# A helical minibinder on the surface of GreB

The starting design was a minibinder of 66 residues that laid two helices, joined by a loop, against the bacterial transcription elongation factor GreB. All structures described here were computed, and whether a substitution strengthened, weakened or preserved binding was likewise calculated rather than measured.

Target sequence: MRDDHDDDDDEAAGPRAIDGVSRYITPAGMEATRRELGALLHEERPRIVEIVSWAAGNGDRSENGDYLYGKKRLREIDRRVRFLTRRIEKAIVVDPAAQTQRNRVFFGATVTYATVEDVERTVAIVGVDEADLAAGQVSLASPIARALLGGRVGDEVRLMTPGGMELIEILAISYPEPVGADAL

Starting binder sequence: MSEKEEELEEQIEEVIEKMIELFANKPNLPNEEKDKEFDKLFKRKQELKLELEEEKEKEKKKKKKR

Predicted structure:
């Protein structure tokens, strides 16, 4: 859970969480979301319910360990289940491999860019809830994705950072090749 | 954050939403027509971002004025 900190967010006017860009997700991201929801509903929640029921039946409330932990975990699970369920209901799945205009930065693009100091970086633009920074993924809502969106190779775009606006140049854009296209 | 900054952020958001809708939701438009519209939206976004940069620099100078 992130802190709402105005100084750390260039978007001090508040996020556009559910209605805008947050609805887009890759097929892999949707599968992962459905898998997490299933694990919570069919595996973890039932296990915690049994722990809480056993603790309550034994008067474990006076010791408070398993009962309090279990009740707290159930609330966390239920909050997460509601969140994931709403995401699945509102999600728009966009397959990057199906992109026909591959010369512009859209959802699902992998983009290589250079800073004014000639430092090259590569990011893949994915949905808000699926981005893994360690894997080089950034969310569609991130400052870097918003700066790159719509750009072509050779375009210079402005990236807002905590230190100010930085100019970056798009060097390469790629999308996954369609799986099973004609070759099957 | 100034009122001007808020207005600029809102306008940038609107442009971004239009680009995403055009990218994701207009398969019927010919690619050449889509590309012209993308050029307009991208140019508008860059202009708004420049204006936002100038406004943030103005506010920064006010805070360092001592």

On the binder's first helix, Glu13 formed a salt bridge with GreB Arg146, while Ile16, Met19, Ile20, Phe23 and Ala24 covered a largely nonpolar patch that included the target's Tyr24, Phe106 and Leu149. On the second helix, Asp35 and Asp39 paired with GreB Arg104 and Arg152, and Phe42 lay over the target loop containing Gly150 and Gly151. The rest of that helix followed a GreB strand toward Met160.

Each round made one substitution in the incumbent, the best design up to that point, and compared the variant with it.

## Arg146, the glycine loop and the adjoining strand

Round 1 tested E13L, and the predicted effect was strongly negative. Leucine could not reproduce the salt bridge between binder Glu13 and GreB Arg146, and the variant could not be placed on the target with any certainty. Its new contacts were therefore unknown, although the result suggested that the charge pair helped to position the first helix.

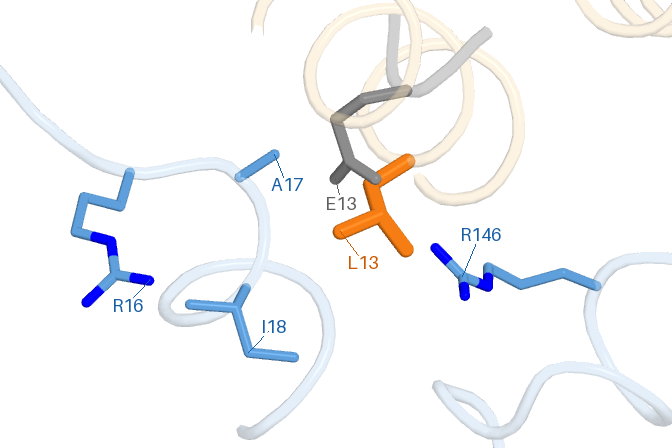
The E13L site, with the old side chain in gray, the new one in orange, and GreB Arg16, Ala17, Ile18 and Arg146 in blue. The close-ups each come from a single predicted structure, whose polar contacts are dashed; the text goes by what most predictions agree on, which may be fewer bonds.

F42Y, in round 2, was predicted to diminish binding. Binder Phe42 had rested against GreB Leu149, Gly150, Gly151, Asp155 and Val157. Tyrosine kept the loop contacts and hydrogen-bonded to Asp155, but no longer met Val157. Neither that bond nor a new salt bridge from binder Glu10 to GreB Arg16 was enough to compensate. A hydroxyl must give up water to enter an interface, and that cost, or a small displacement of the ring, may have outweighed the added bonds.

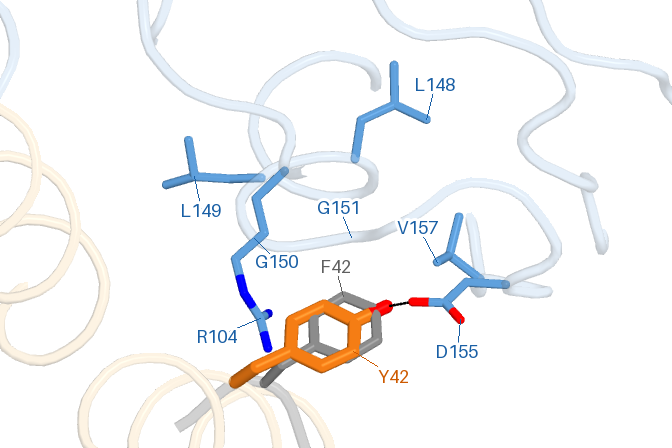
F42Y beside GreB Leu149, Gly150, Gly151, Asp155 and Val157.

In round 3, Q46V brought a predicted loss. Binder Gln46 had hydrogen-bonded to the backbone of GreB Glu156 and leaned against Val157, whereas valine made no lasting contact. An exposed strand backbone offers polar groups to a long amide side chain, and valine had neither the chemistry nor, apparently, the reach to engage it. The starting design remained the incumbent.

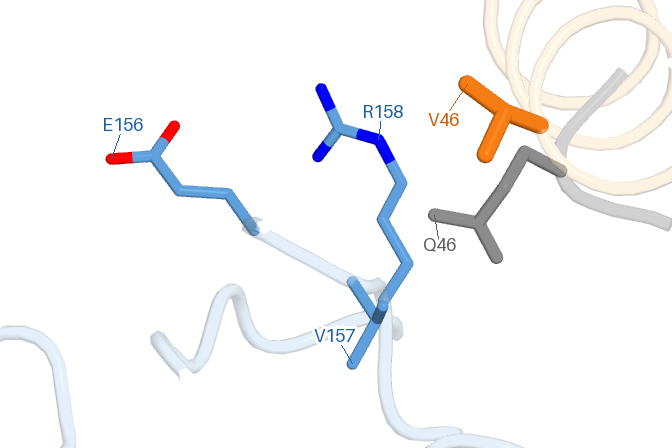
Q46V alongside GreB Glu156, Val157 and Arg158.

Round 4 introduced K56M, which was predicted to boost binding. Both the old lysine and the new methionine lay against GreB Met160, so the partner was unchanged, but an uncharged, flexible side chain plausibly suited that nonpolar neighbor better. Elsewhere, binder Phe23 gained contact with GreB Phe107, and binder Lys49 with GreB Met165, so the benefit need not have been purely local. The variant became the incumbent.

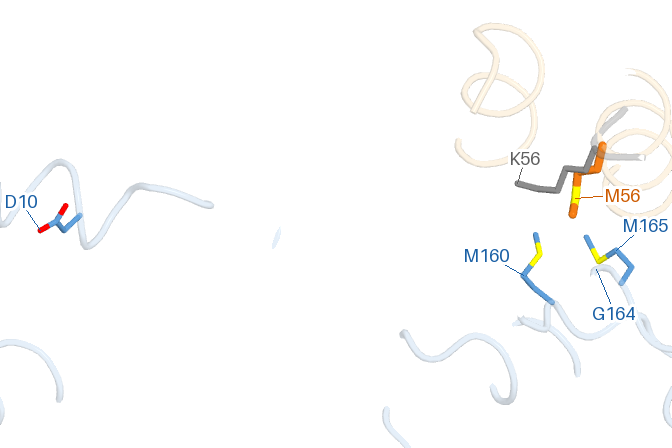
K56M with GreB Asp10, Met160, Gly164 and Met165.

## The aromatic patch at Tyr24 and Phe106

The substitution in round 5 was I20A, and its predicted effect was positive. Binder Ile20 had touched GreB Val21, Tyr24, Leu140 and Leu149; alanine kept Tyr24 and met Phe106. Other binder residues adjusted, with Phe23 exchanging GreB Phe107 for Gln101 and Phe38 losing GreB Phe106. The branched isoleucine may have been too bulky for the helix to settle well against the aromatic patch, in which case its wider contacts had concealed a poorer fit. Ala20 was carried forward with Met56.

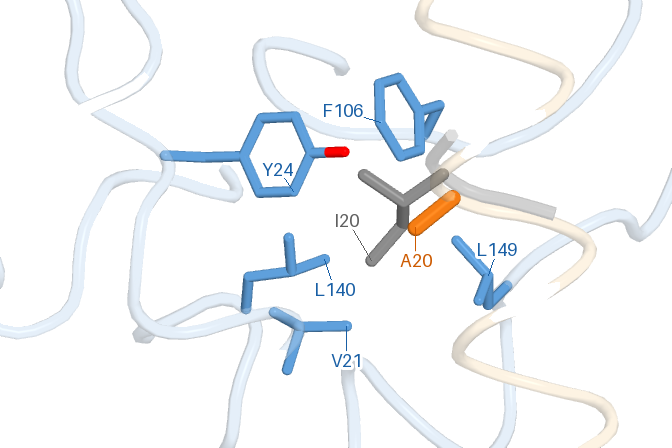
I20A among GreB Val21, Tyr24, Phe106, Leu140 and Leu149.

F23Q, in round 6, left predicted binding about the same. Binder Phe23 had spread across GreB Gln99, Gln101, Arg104, Phe106 and Gly150. Glutamine retained Phe106 and hydrogen-bonded to the backbone of Phe107. Meanwhile binder Asp35 gained a salt bridge with GreB Arg152, binder Phe38 took the place of Ala20 as a partner of GreB Phe106, and binder Ile16 lost GreB Leu149. These exchanges appeared to cancel, and the incumbent kept Phe23.

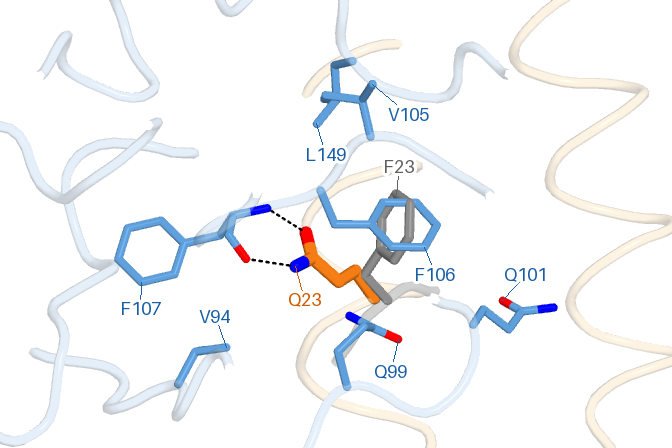
F23Q near GreB Gln99, Gln101, Phe106, Phe107 and Leu149.

## Beside Arg158 and Tyr24

Round 7 reversed a charge with K49E, and the predicted effect was neutral. Binder Lys49 had lain along GreB Arg158 and hydrogen-bonded to its backbone, while glutamate only grazed the target's Arg146, Arg158 and Met165. Binder Lys45 also lost its bond to the backbone of GreB Leu149, and binder Gln46 its contact with Val157, although binder Asn31 gained a hydrogen bond to GreB Gln101. Attraction to the nearby arginines may have helped to offset the losses. The substitution was not adopted.

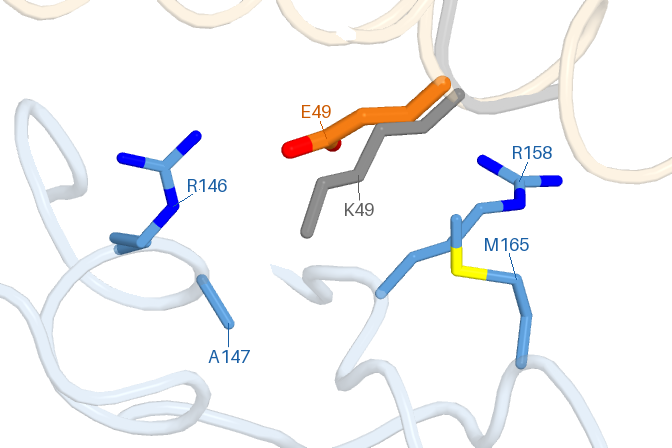
K49E with GreB Arg146, Ala147, Arg158 and Met165.

With E21Y in round 8, there was neither a predicted gain nor a loss. Binder Glu21 had made only glancing contact with GreB Tyr24, and tyrosine did no more, while binder Lys34 lost touch with GreB Gln101. Position 21 seemed too peripheral for the two aromatic rings to stack, and the glutamate stayed.

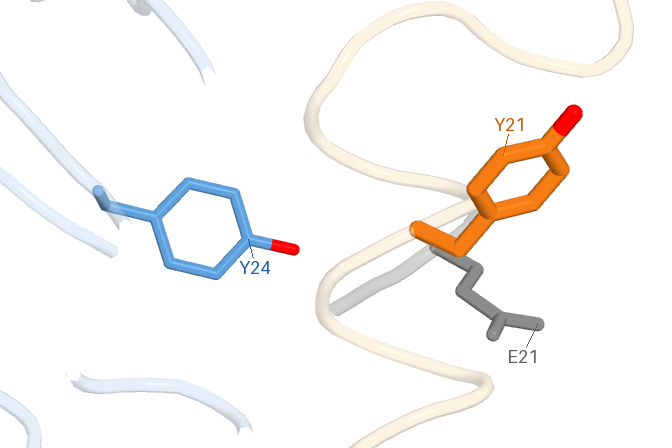
E21Y and GreB Tyr24.

## Along the surface from Arg146 to Met165

F42T, in round 9, produced a large predicted loss. Where binder Phe42 had covered GreB Gly150, Gly151, Asp155 and Val157, threonine scarcely reached Arg104 and Gly150. The disturbance extended along the helix: binder Gln46 lost its hold on GreB Glu156 and Val157, and binder Phe38 parted from GreB Gln101. Glycines leave the backbone open to a flat ring, which a short, branched side chain cannot replace. Together with the tyrosine result, this suggested that the site preferred a broad ring without a polar tip. Phe42 was retained.

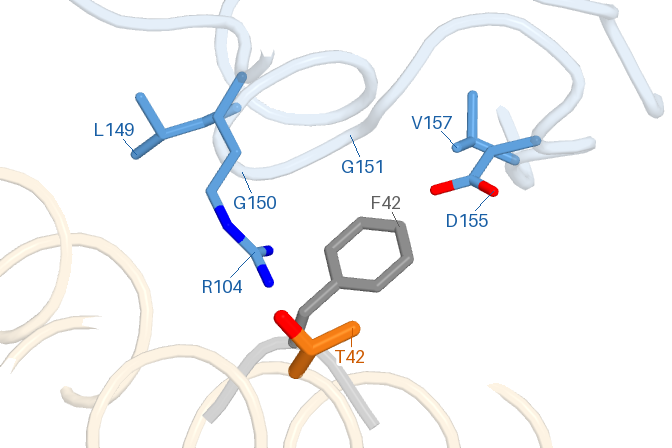
F42T with GreB Arg104, Leu149, Gly150, Gly151, Asp155 and Val157.

Round 10 tested I16Q, which was predicted to diminish binding sharply. Binder Ile16 had spanned GreB Arg146 and Leu149, but glutamine kept only Arg146. The likely cost was the loss of hydrophobic contact with the leucine, compounded by placing an amide where it found no hydrogen-bond partner on the target. The incumbent was unchanged.

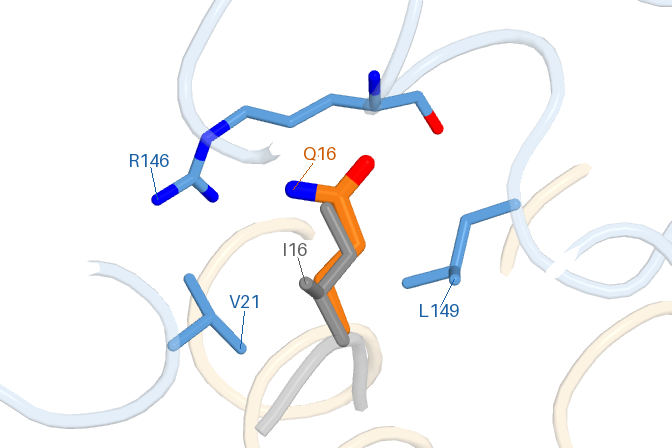
I16Q beside GreB Val21, Arg146 and Leu149.

In round 11, K49Y gave a predicted gain. Tyrosine gave up the lysine's hydrogen bond to the backbone of GreB Arg158, but rested against both Arg158 and Met165. Binder Leu52 also reached GreB Met160, while binder Lys34 lost GreB Gln101. Aromatic rings associate well with arginine and methionine side chains, which offered a reasonable explanation. Merely removing a positive charge near Arg158 seemed insufficient, since glutamate had done that without benefit. Tyr49 joined Ala20 and Met56 in the incumbent.

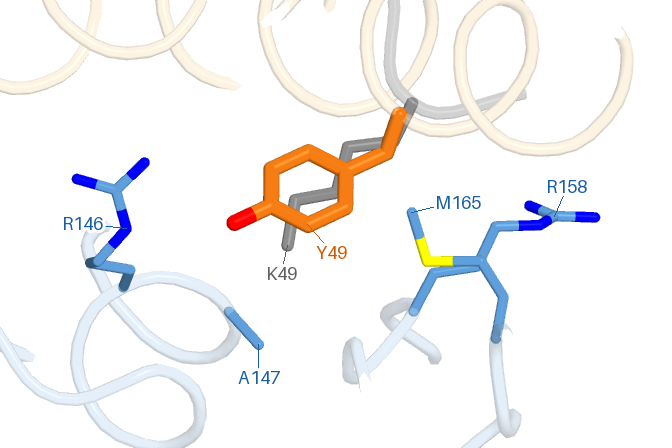
K49Y near GreB Arg146, Ala147, Arg158 and Met165.

## The margins near Gly20 and Gln101

E17Q, in round 12, made no appreciable difference to predicted binding. Binder Glu17 had sat against GreB Gly20, and glutamine merely brushed it. The carboxylate had formed no salt bridge with the target, so its charge was probably dispensable. The substitution was not carried forward.

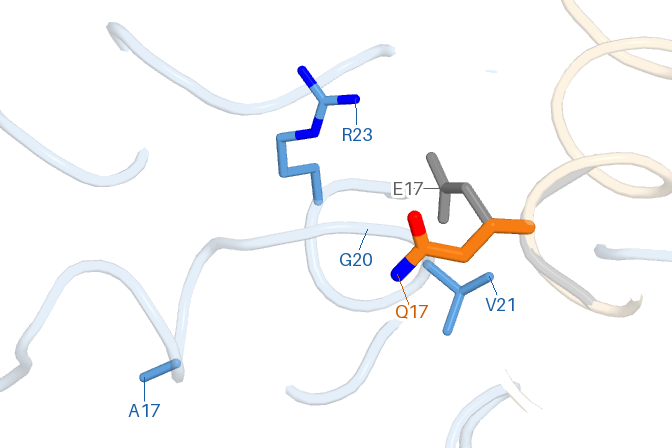
E17Q with GreB Ala17, Gly20, Val21 and Arg23.

Round 13 tried N31E, and predicted binding held steady. Binder Asn31 had been at the limit of contact with GreB Gln101, whereas the longer glutamate hydrogen-bonded to both Thr100 and Gln101. Such bonds on an exposed loop often just replace bonds to water, which may explain why they brought no net advantage. Asn31 stayed in place.

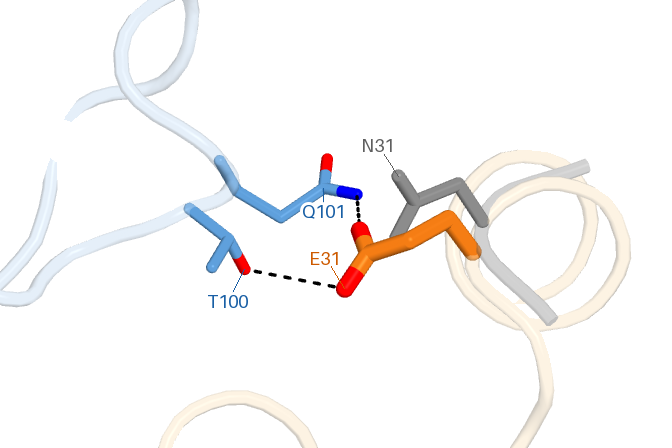
N31E beside GreB Thr100 and Gln101.

For E17R, in round 14, the predicted effect was neutral. Arginine gave up the glutamate's contact with GreB Gly20 and found no stable partner of its own. Acidic, neutral and basic side chains had now performed alike at binder position 17, implying that it contributed little to recognition. The incumbent kept Glu17.

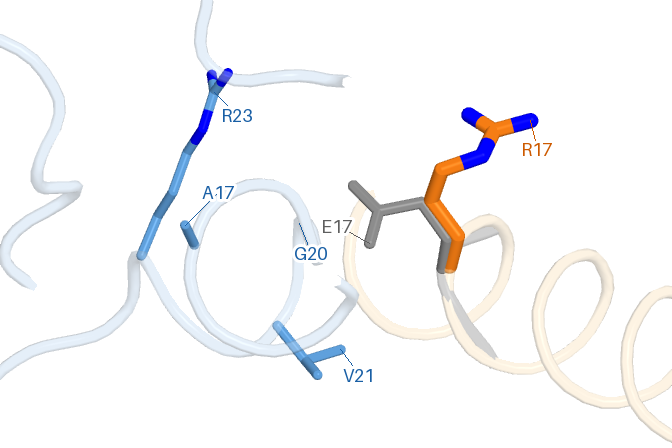
E17R with GreB Ala17, Gly20, Val21 and Arg23.

## The binder's loop and the helix facing Arg104

K26E, in round 15, was predicted to leave binding essentially unchanged. The residue lay in the loop between the binder's helices, and neither lysine nor glutamate engaged GreB consistently. The reversed charge was presumably too remote to matter, and it was not adopted.

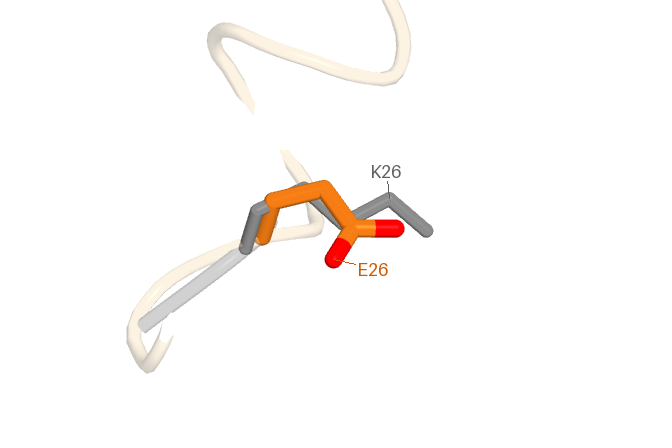
K26E in the binder, with no GreB residue close enough to be drawn.

Round 16 introduced F38I, which was predicted to boost binding. Binder Phe38 had touched GreB Gln101 and Arg104, and isoleucine kept only Arg104. However, binder Asn31 now hydrogen-bonded to GreB Thr100 and made a backbone hydrogen bond with Gln101, while binder Phe23 reached GreB Leu149. The smaller hydrophobic side chain may have let this end of the binder sit more snugly against the target. Because similar hydrogen bonds had not helped in N31E, overall fit seemed a likelier cause than those bonds alone. The variant became the incumbent.

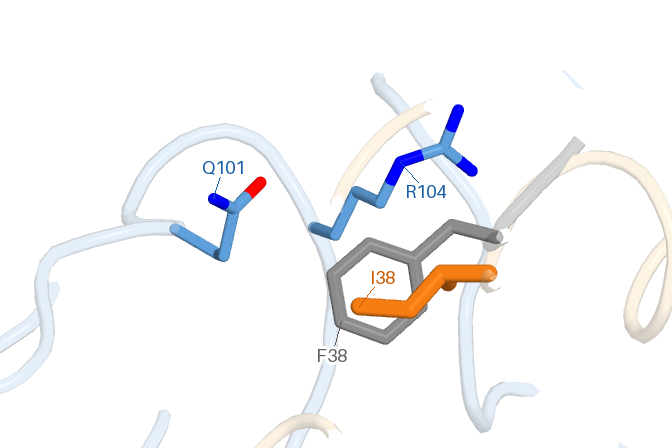
F38I next to GreB Gln101 and Arg104.

## The interface as a whole

The best design combined I20A, F38I, K49Y and K56M, and showed a large predicted gain over the starting design, with a confidently modelled interface. Met56 no longer figured among its steady contacts, and binder Leu52 lay against GreB Met160 and Met165, so the final contacts did not explain what Met56 contributed.

Final binder sequence: MSEKEEELEEQIEEVIEKMAELFANKPNLPNEEKDKEIDKLFKRKQELYLELEEEMEKEKKKKKKR

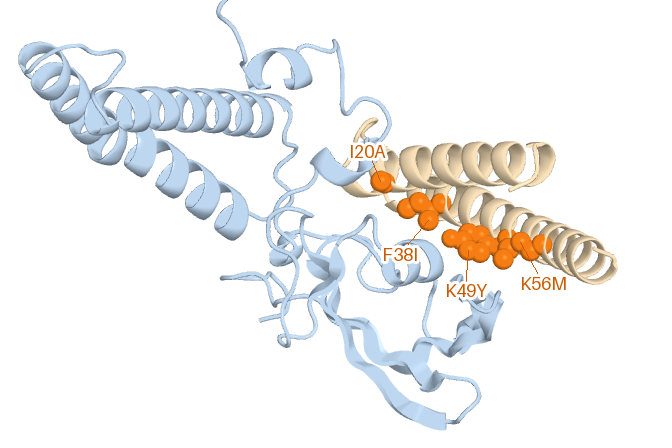
The final complex, with GreB in pale blue, the binder in pale orange, and the side chains that differ from the starting design as orange spheres.

The predictions favored a binder anchored on the stretch of GreB from Arg146 to Val157. The most sensitive binder positions called for a glutamate at 13 to pair with Arg146, a hydrophobic side chain at 16 to reach Leu149, and a phenylalanine at 42 to cover the glycine loop. Glutamine at 46 added a bond to the strand backbone. The salt bridges of binder Asp35, Asp39 and Glu53 and the backbone bonds made by Lys45 were present in both the starting and final designs, but those positions were never varied.

Around these anchors, the predictions favored a small residue at binder position 20, isoleucine over phenylalanine at 38, an aromatic ring at 49 against GreB Arg158 and Met165, and methionine over lysine at 56. They were indifferent to the substitutions tried at 17, 21, 23, 26 and 31. They argued against nonpolar replacements for the polar contacts at 13 and 46, a polar residue at 16, and either a short side chain or a hydroxylated ring at 42.